# Mutating an antibody against a Thoeris anti-defense 2-like protein

The surface this antibody covers is largely acidic: loops and a strand studded with aspartates and glutamates, one arginine among them, and an alanine-rich helix alongside. It belongs to a Thoeris anti-defense 2-like domain-containing protein from Schitoviridae.

Target sequence: MNVEMAAEGQFEYALIKLKANLAMSRRGWNGENQFVYYVPANEYPAQTGIAQLAFPSNAVPYEGYFALKNAQGKVSVWVPSTGDLLADDWYEFDMAAYFQEQTALPSP

Starting antibody Fv: VH: QVQLVQSGAEVKKPGASVKVSCKAFLYSIISSYIHWVRQAPGQGLEWVGWIDPYNGNTNYAQKFQGRVTMTRDTSISTAYMELSRLRSDDTAVYYCARAIVNTRAYDIWGQGTMVTVSS VL: DIQMTQSPSSVSASVGDRVTIACRASESVGLFLNWYQQRPGKAPQLLIRAASFLGSGVPSRFSGSGSGTDFTLTINSLQPEDFATYYCQQSSKSTATFGGGTKLEIK

Modelled complex:
């Protein structure tokens, strides 16, 4: 069985881009400026009571995961649906243009 | 490589209609918008409108409202622009282009389709 | 509709020169201003998106600046392949509008 190269728009291609530290989104998602991105494995200070008890060194080792920045500006762990995995409406979210837009907003 | 390929040149009489096709290769046509832009001989670029192949929604420049229809057939990765009641000043090269979703810049252009309207 | 005024309409320059092309919008477009290069007989190609971000494969001698209503494309050290027509395009709304173009000719 030959594995075909992932086409732009398919999740297989989106996954390659995510692992390359590019933000991705879907045309079918409701709400503006939603995107997912890869968070690599890393170590962070314990910030919750249970984490501080579980990790007396105050260093919590996290495995890698995907994050979702939603339309309300909040971040959560992204759990892809079957619909996300089977979709072909994936596109690269232009983080450079988004950042420029956010920093160019006039001060009051 | 990702590209948009358009149908061939057309010669039409005033009052006729023309339908230009734009086929997407090596990307999912529903992942981005398709815009149509025309250029009369020796003139600049003029926006005609866009179609969102994801849902079929359209937006037309006011100048073309009522004369242009943009459609798509996602099963063959193709977008269409039909312009009716042609006049001589519709003579132009018609381009389709893929727009980046959140900047709406056109990163891929078709090769253009010459439409000539003459009596 | 947002009107885009591009100046100059043509410019003559020599290889190695620095050229600046201006684009003005009739109302603010924020950073949603794109630049295209069109060589004779060819489709336009993206040079710059979102005022200042170079398109894929675009040489660093091209740069864009501006926000709101006033934008500039600068070409440092012109090369023979840069003799073409340049268009600005606003993309701030669900519509698009192009400038009238600037034809860059060899002196």
């Amino acid at each position: 069985m030959n594995v075909e190269m992932a086409a732009e728009g398919q999740f297989e291609y989106a996954l390659i881009k995510l692992k390359a530290n590019l933000a991705m989104s879907r045309r079918g998602w409701n709400g503006e400026n939603q995107f997912v991105y890869y968070v690599p494995a890393n170590e962070y200070p314990a910030q919750t009571g249970i984490a501080q008890l579980a990790f007396p060194s105050n260093a919590v080792p996290y495995e890698g995961y995907f994050a979702l920045k939603n339309a309300q500006g909040k971040v959560s762990v992204w759990v892809p649906s079957t619909g996300d995995l089977l979709a072909d409406d994936w596109y690269e979210f232009d983080m450079a243009a988004y950042f420029q837009e956010q920093t160019a907003l006039p001060s009051p | 490589q990702v590209q948009l390929v358009q149908s061939g040149a057309e010669v039409k009489k005033p009052g006729a209609s023309v339908k230009v096709s734009c086929k997407a290769f090596l990307y999912s046509i529903i992942s981005s918008y398709i815009h149509w832009v025309r250029q009369a001989p020796g003139q600049g670029l003029e926006w005609v409108g866009w179609i969102d192949p994801y849902n079929g929604n359209t937006n037309y420049a006011q100048k073309f409202q009522g004369r242009v229809t943009m459609t798509r057939d996602t099963s063959i990765s193709t977008a269409y622009m039909e312009l009716s009641r042609l006049r001589s000043d519709d003579t132009a090269v018609y381009y389709c282009a893929r727009a980046i979703v959140n900047t709406r810049a056109y990163d891929i252009w078709g090769q253009g389709t010459m439409v000539t309207v003459s009596s | 509709d947002i009107q885009m005024t591009q100046s100059p309409s043509s410019v003559s320059a020599s290889v190695g020169d620095r050229v600046t092309i201006a684009c003005r919008a009739s109302e603010s477009v924020g950073l949603f201003l794109n630049w295209y290069q069109q060589r004779p007989g060819k489709a336009p190609q993206l040079l710059i998106r979102a005022a200042s971000f170079l398109g894929s494969g675009v040489p660093s001698r091209f740069s864009g600046s501006g926000s709101g209503t006033d934008f500039t494309l600068t070409i440092n050290s012109l090369q023979p392949e840069d003799f073409a027509t340049y268009y600005c395009q606003q993309s701030s709304k669900s519509t698009a509008t192009f400038g009238g173009g600037t034809k860059l000719e060899i002196k």

Every structure and binding effect here is computed, and none is measured. Antibody residues carry H: for the heavy chain or L: for the light, and target residues have no prefix. Numbering runs sequentially along each chain, without an antibody numbering scheme. Each step mutates the parent sequence, meaning the best design so far.

## Step 1: H:N102I

Problem: In CDR-H3, H:N102 rests against F93 and D94 and hydrogen-bonds to the D94 backbone. Is isoleucine bad news for binding?

Solution: Yes, predicted binding suffers. The variant cannot be placed reliably, but isoleucine's side chain cannot hydrogen-bond, which is a plausible cost.

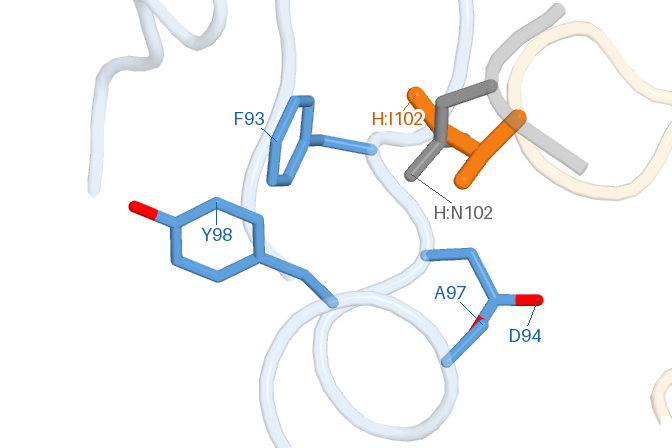
H:N102I near F93, D94, A97 and Y98, with the old side chain gray, the new one orange and target residues blue. Throughout, dashed lines are the polar contacts of just the one model drawn; the text follows the consensus of the predictions, so the two can differ.

## Step 2: L:R49L

Problem: The framework residue L:R49 lies against D94 in a salt bridge. Suppose leucine were there. Would we have a poorer binder?

Solution: Yes, a poorer one is predicted. No dependable pose emerges, though leucine presumably deprives D94 of a polar partner.

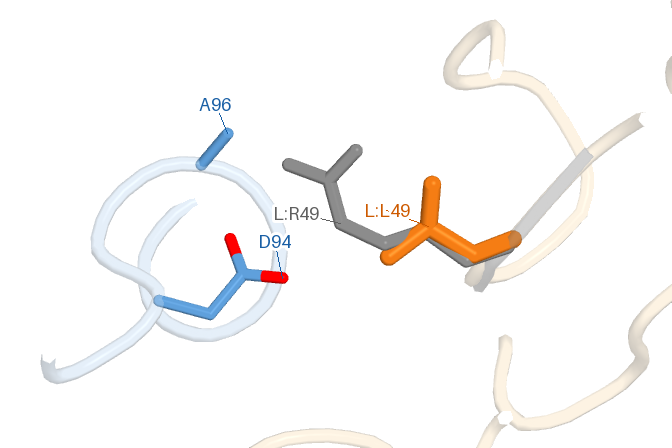
L:R49L, laid onto the parent's pose, beside D94 and A96.

## Step 3: H:S32H

Problem: H:S32, in CDR-H1, only grazes R27. Does histidine compromise binding relative to the parent sequence?

Solution: Yes, it compromises predicted binding. The pose is too uncertain to show why; the ring may need more room than serine does.

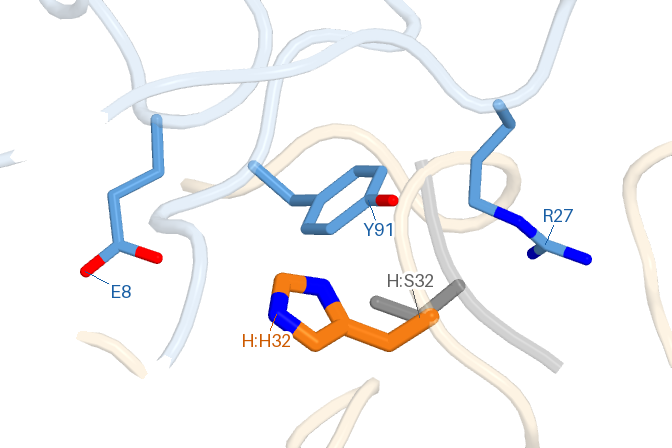
H:S32H with E8, R27 and Y91.

## Step 4: L:F32R

Problem: L:F32, in CDR-L1, leans on E101. Would dropping the arginine variant mean missing a better binder?

Solution: Yes, it is predicted to bind better, and L:F32R joins the parent sequence. Arginine forms a salt bridge with E101, which probably suits the carboxylate better than a nonpolar ring does.

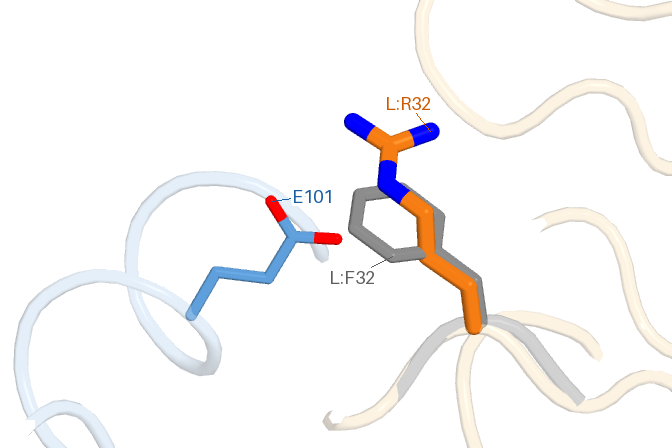
L:F32R beside E101.

## Step 5: H:S31L

Problem: H:S31, in CDR-H1, touches D89. Where does the leucine variant land relative to the parent sequence?

Solution: Below it, by prediction. Leucine reaches E8 and G9 as well as D89, and the H:I30 backbone gains a hydrogen bond to R27. However, E8 loses its contacts with H:V2 and H:Y27 and its backbone hydrogen bond with H:S28. The added bulk seems to disturb more than it contributes.

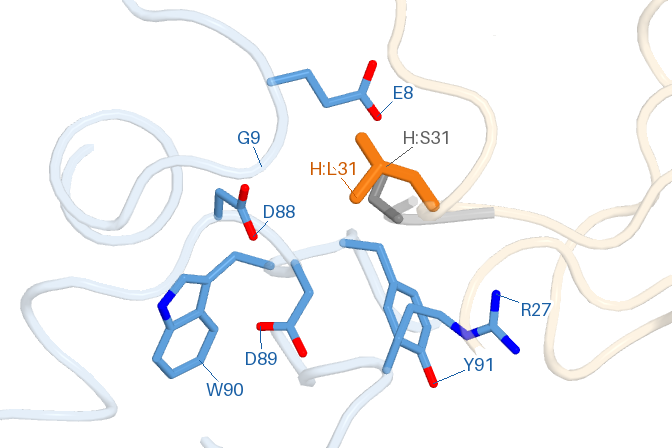
H:S31L amid residues including E8, G9, R27 and D89.

## Step 6: L:F53L

Problem: L:F53, in CDR-L2, covers A96, A97 and Q100 on the helix. What does leucine do to the strength of the complex?

Solution: It strengthens the modelled complex and is carried forward. Leucine covers the same residues, while L:A50 trades its A97 contact for a backbone hydrogen bond to Q100. A smaller side chain may let the loop settle better against the helix.

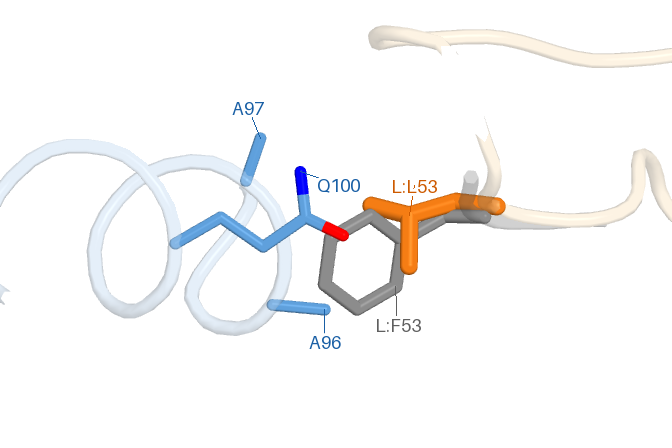
L:F53L facing A96, A97 and Q100.

## Step 7: H:S32N

Problem: Back to H:S32 and its glancing contact with R27. Is asparagine bad news?

Solution: Yes, computed binding suffers. Asparagine still only brushes R27. H:S31 gains a hydrogen bond to the W90 backbone, but H:V101 loses touch with R27. Taken with histidine, this suggests that the position prefers a small residue.

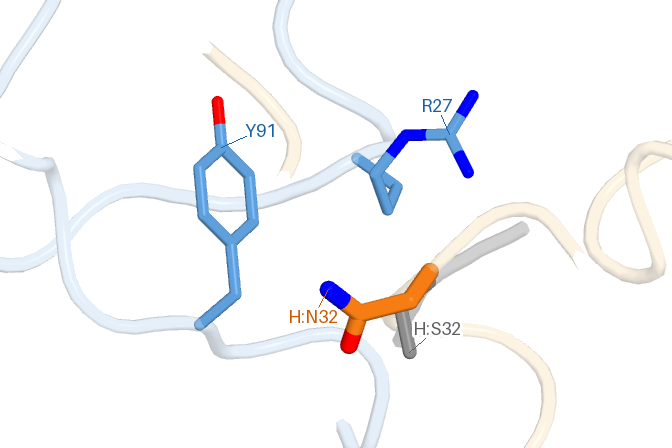
H:S32N with R27 and Y91.

## Step 8: H:Y54Q

Problem: H:Y54, in CDR-H2, lies across R27, G28 and D89. Suppose glutamine replaced it. Would the antibody become a poorer binder?

Solution: No, it is predicted to be about as good, and the parent sequence stands. Glutamine hydrogen-bonds to D89 and the H:I30 backbone to R27, perhaps offsetting the lost ring contacts.

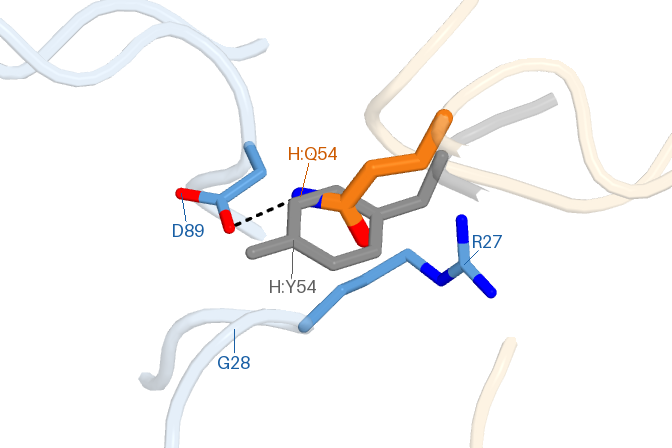
H:Y54Q near R27, G28 and D89.

## Step 9: H:R98N

Problem: H:R98, at the base of CDR-H3, forms a salt bridge with E8. Does asparagine compromise binding?

Solution: Yes, and the predicted loss is large. Asparagine holds no steady contact with the target, and the bond from L:A50 to Q100 also disappears. It is probably too short, as well as lacking the charge, to pair with E8.

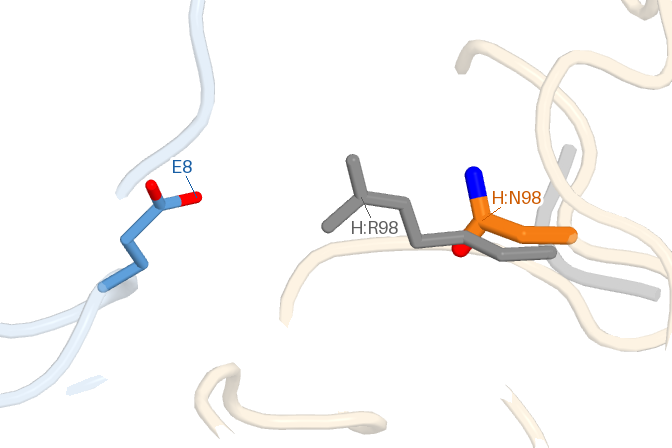
H:R98N beside E8.

## Step 10: H:D52Y

Problem: H:D52, in CDR-H2, makes a salt bridge with R27. If we passed over the tyrosine variant, would we miss a better binder?

Solution: No, predicted binding declines sharply. There is no trustworthy pose to inspect, but removing the negative charge and adding a bulky ring could both contribute.

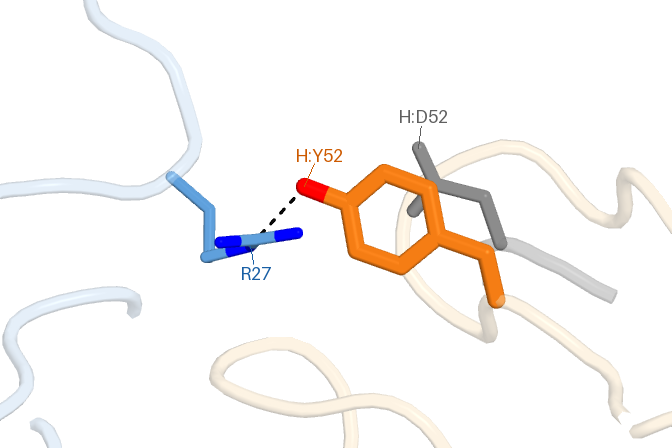
H:D52Y beside R27.

## Step 11: L:R49Y

Problem: Consider L:R49 again, still salt-bridged to D94. Where does the tyrosine variant land relative to the parent sequence?

Solution: On par in the predictions, so arginine stays. Tyrosine rests against D94 and hydrogen-bonds to it. Set beside leucine, this suggests that D94 needs a polar partner here, though not necessarily a charged one.

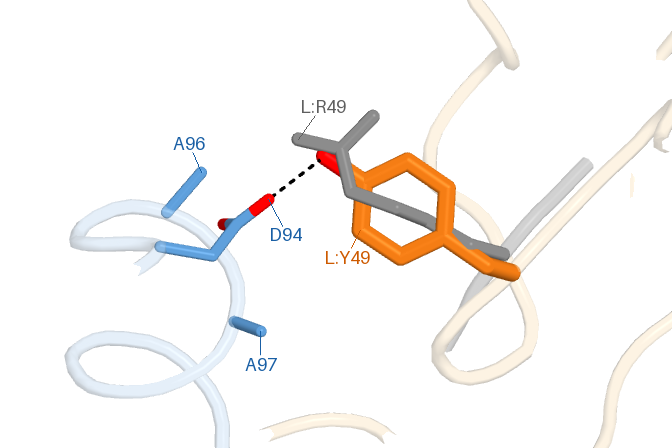
L:R49Y with D94, A96 and A97.

## Step 12: H:I100H

Problem: H:I100, in CDR-H3, scarcely reaches D94. What does histidine do to the strength of the complex?

Solution: It strengthens the predicted complex, and H:I100H enters the parent sequence. Histidine hydrogen-bonds to the E92 backbone, and the H:I30 backbone gains a bond to R27. The likely benefit is that a nearly idle side chain now engages the target's strand.

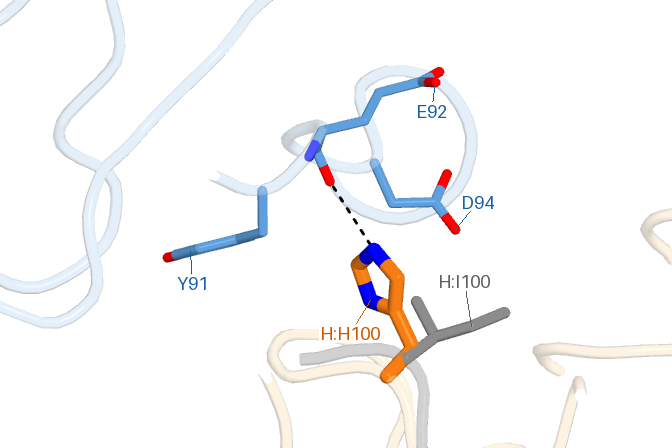
H:I100H near Y91, E92 and D94.

## Step 13: H:I30N

Problem: H:I30, in CDR-H1, sits against D88 and D89 while its backbone bonds to R27. Is asparagine bad news for binding?

Solution: No, the prediction is neutral, and isoleucine stays. Asparagine touches both aspartates and hydrogen-bonds to D88, but the bond to R27 is gone. The exchange appears to be even.

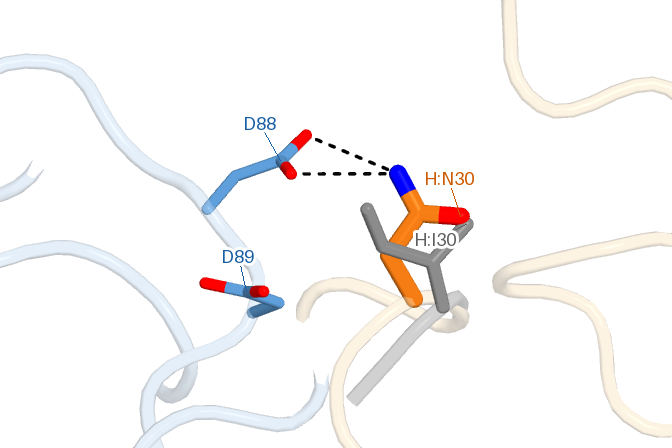
H:I30N beside D88 and D89.

## Step 14: L:L53M

Problem: L:L53 now lies on A96, A97 and Q100. Suppose methionine took its place. Would the binder be poorer?

Solution: Yes, it is expected to be poorer. Methionine meets the same residues and H:S28 picks up G9, but the backbone bonds from L:A50 to Q100 and H:I30 to R27 are lost. As with phenylalanine, a longer side chain may keep CDR-L2 from settling.

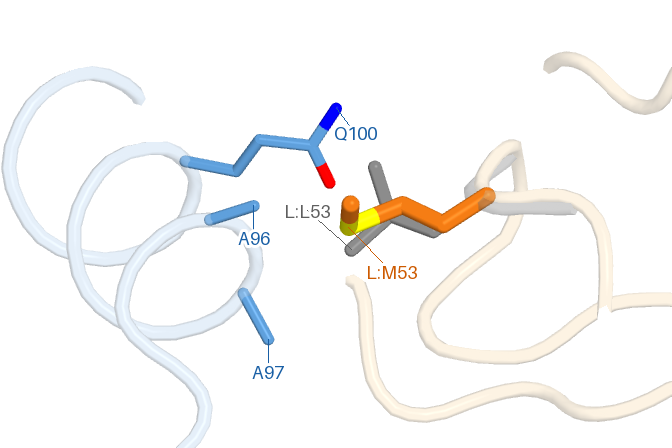
L:L53M facing A96, A97 and Q100.

## Step 15: L:S52G

Problem: L:S52, in CDR-L2, hydrogen-bonds to Q100. Does glycine compromise binding relative to the parent sequence?

Solution: No, predicted binding roughly matches it, and serine stays. Glycine makes no lasting contact, so serine's bond seems to be worth little, perhaps because Q100 has other partners.

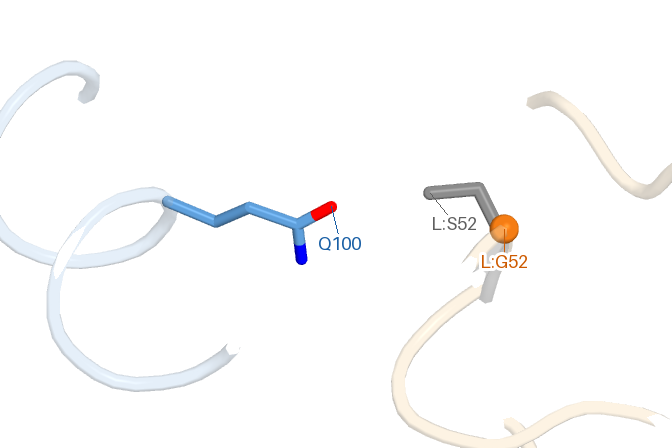
L:S52G beside Q100.

## Step 16: H:V101L

Problem: H:V101, in CDR-H3, nestles against R27 and Y91. Would leaving out the leucine variant cost us a better binder?

Solution: No, computed binding falls steeply. Leucine touches the same residues, so the contacts do not explain the drop. A tight space that fits valine's shape is one possibility.

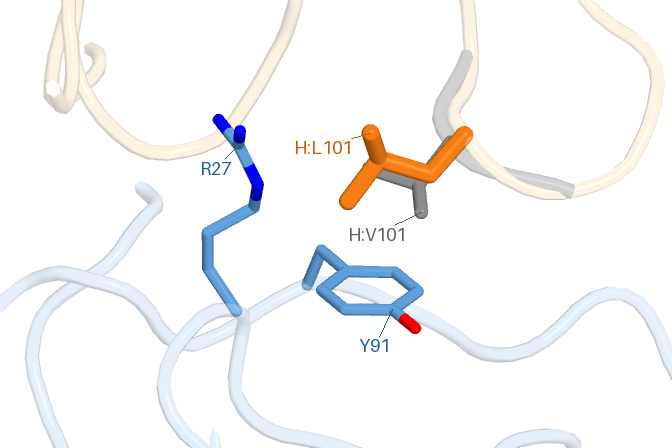
H:V101L with R27 and Y91.

## The design with L:F32R, L:F53L and H:I100H

The best design in the series carries these three mutations. Its predicted binding is far better than that of the starting antibody, with moderate confidence in the modelled interface.

Final sequence: VH: QVQLVQSGAEVKKPGASVKVSCKAFLYSIISSYIHWVRQAPGQGLEWVGWIDPYNGNTNYAQKFQGRVTMTRDTSISTAYMELSRLRSDDTAVYYCARAHVNTRAYDIWGQGTMVTVSS VL: DIQMTQSPSSVSASVGDRVTIACRASESVGLRLNWYQQRPGKAPQLLIRAASLLGSGVPSRFSGSGSGTDFTLTINSLQPEDFATYYCQQSSKSTATFGGGTKLEIK

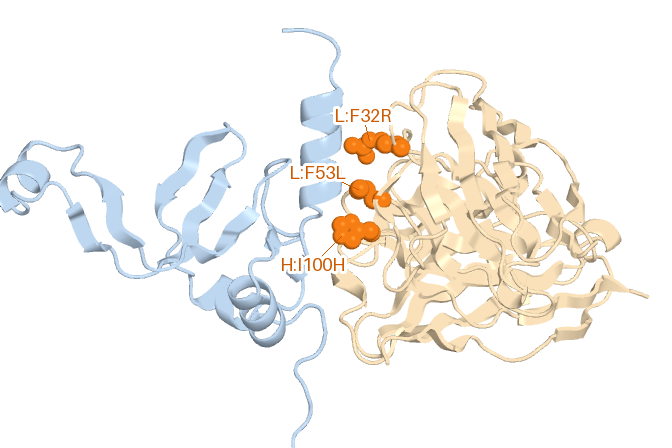
The whole final complex, with the target pale blue, the antibody pale orange and the side chains changed from the start as orange spheres.

## What does this target want from a binder?

The predictions favor matched charges: H:R98 opposite E8, H:D52 opposite R27 and L:R32 opposite E101. At L:49, either arginine or tyrosine gives D94 a suitable partner. They also favor side chains that hydrogen-bond to the target's backbone, as H:H100 does at E92 and H:N102 at D94.

Elsewhere, size and shape appear to matter most. The preferred residues are valine at H:101, leucine at L:53 against the helix, and small serines at H:31 and H:32. Positions H:30, H:54 and L:52 each tolerate the one alternative tried.

For the best predicted binding, avoid removing the charged partners of E8 and R27, replacing the polar partners of D94 with aliphatic residues, or enlarging H:V101 or those two CDR-H1 serines.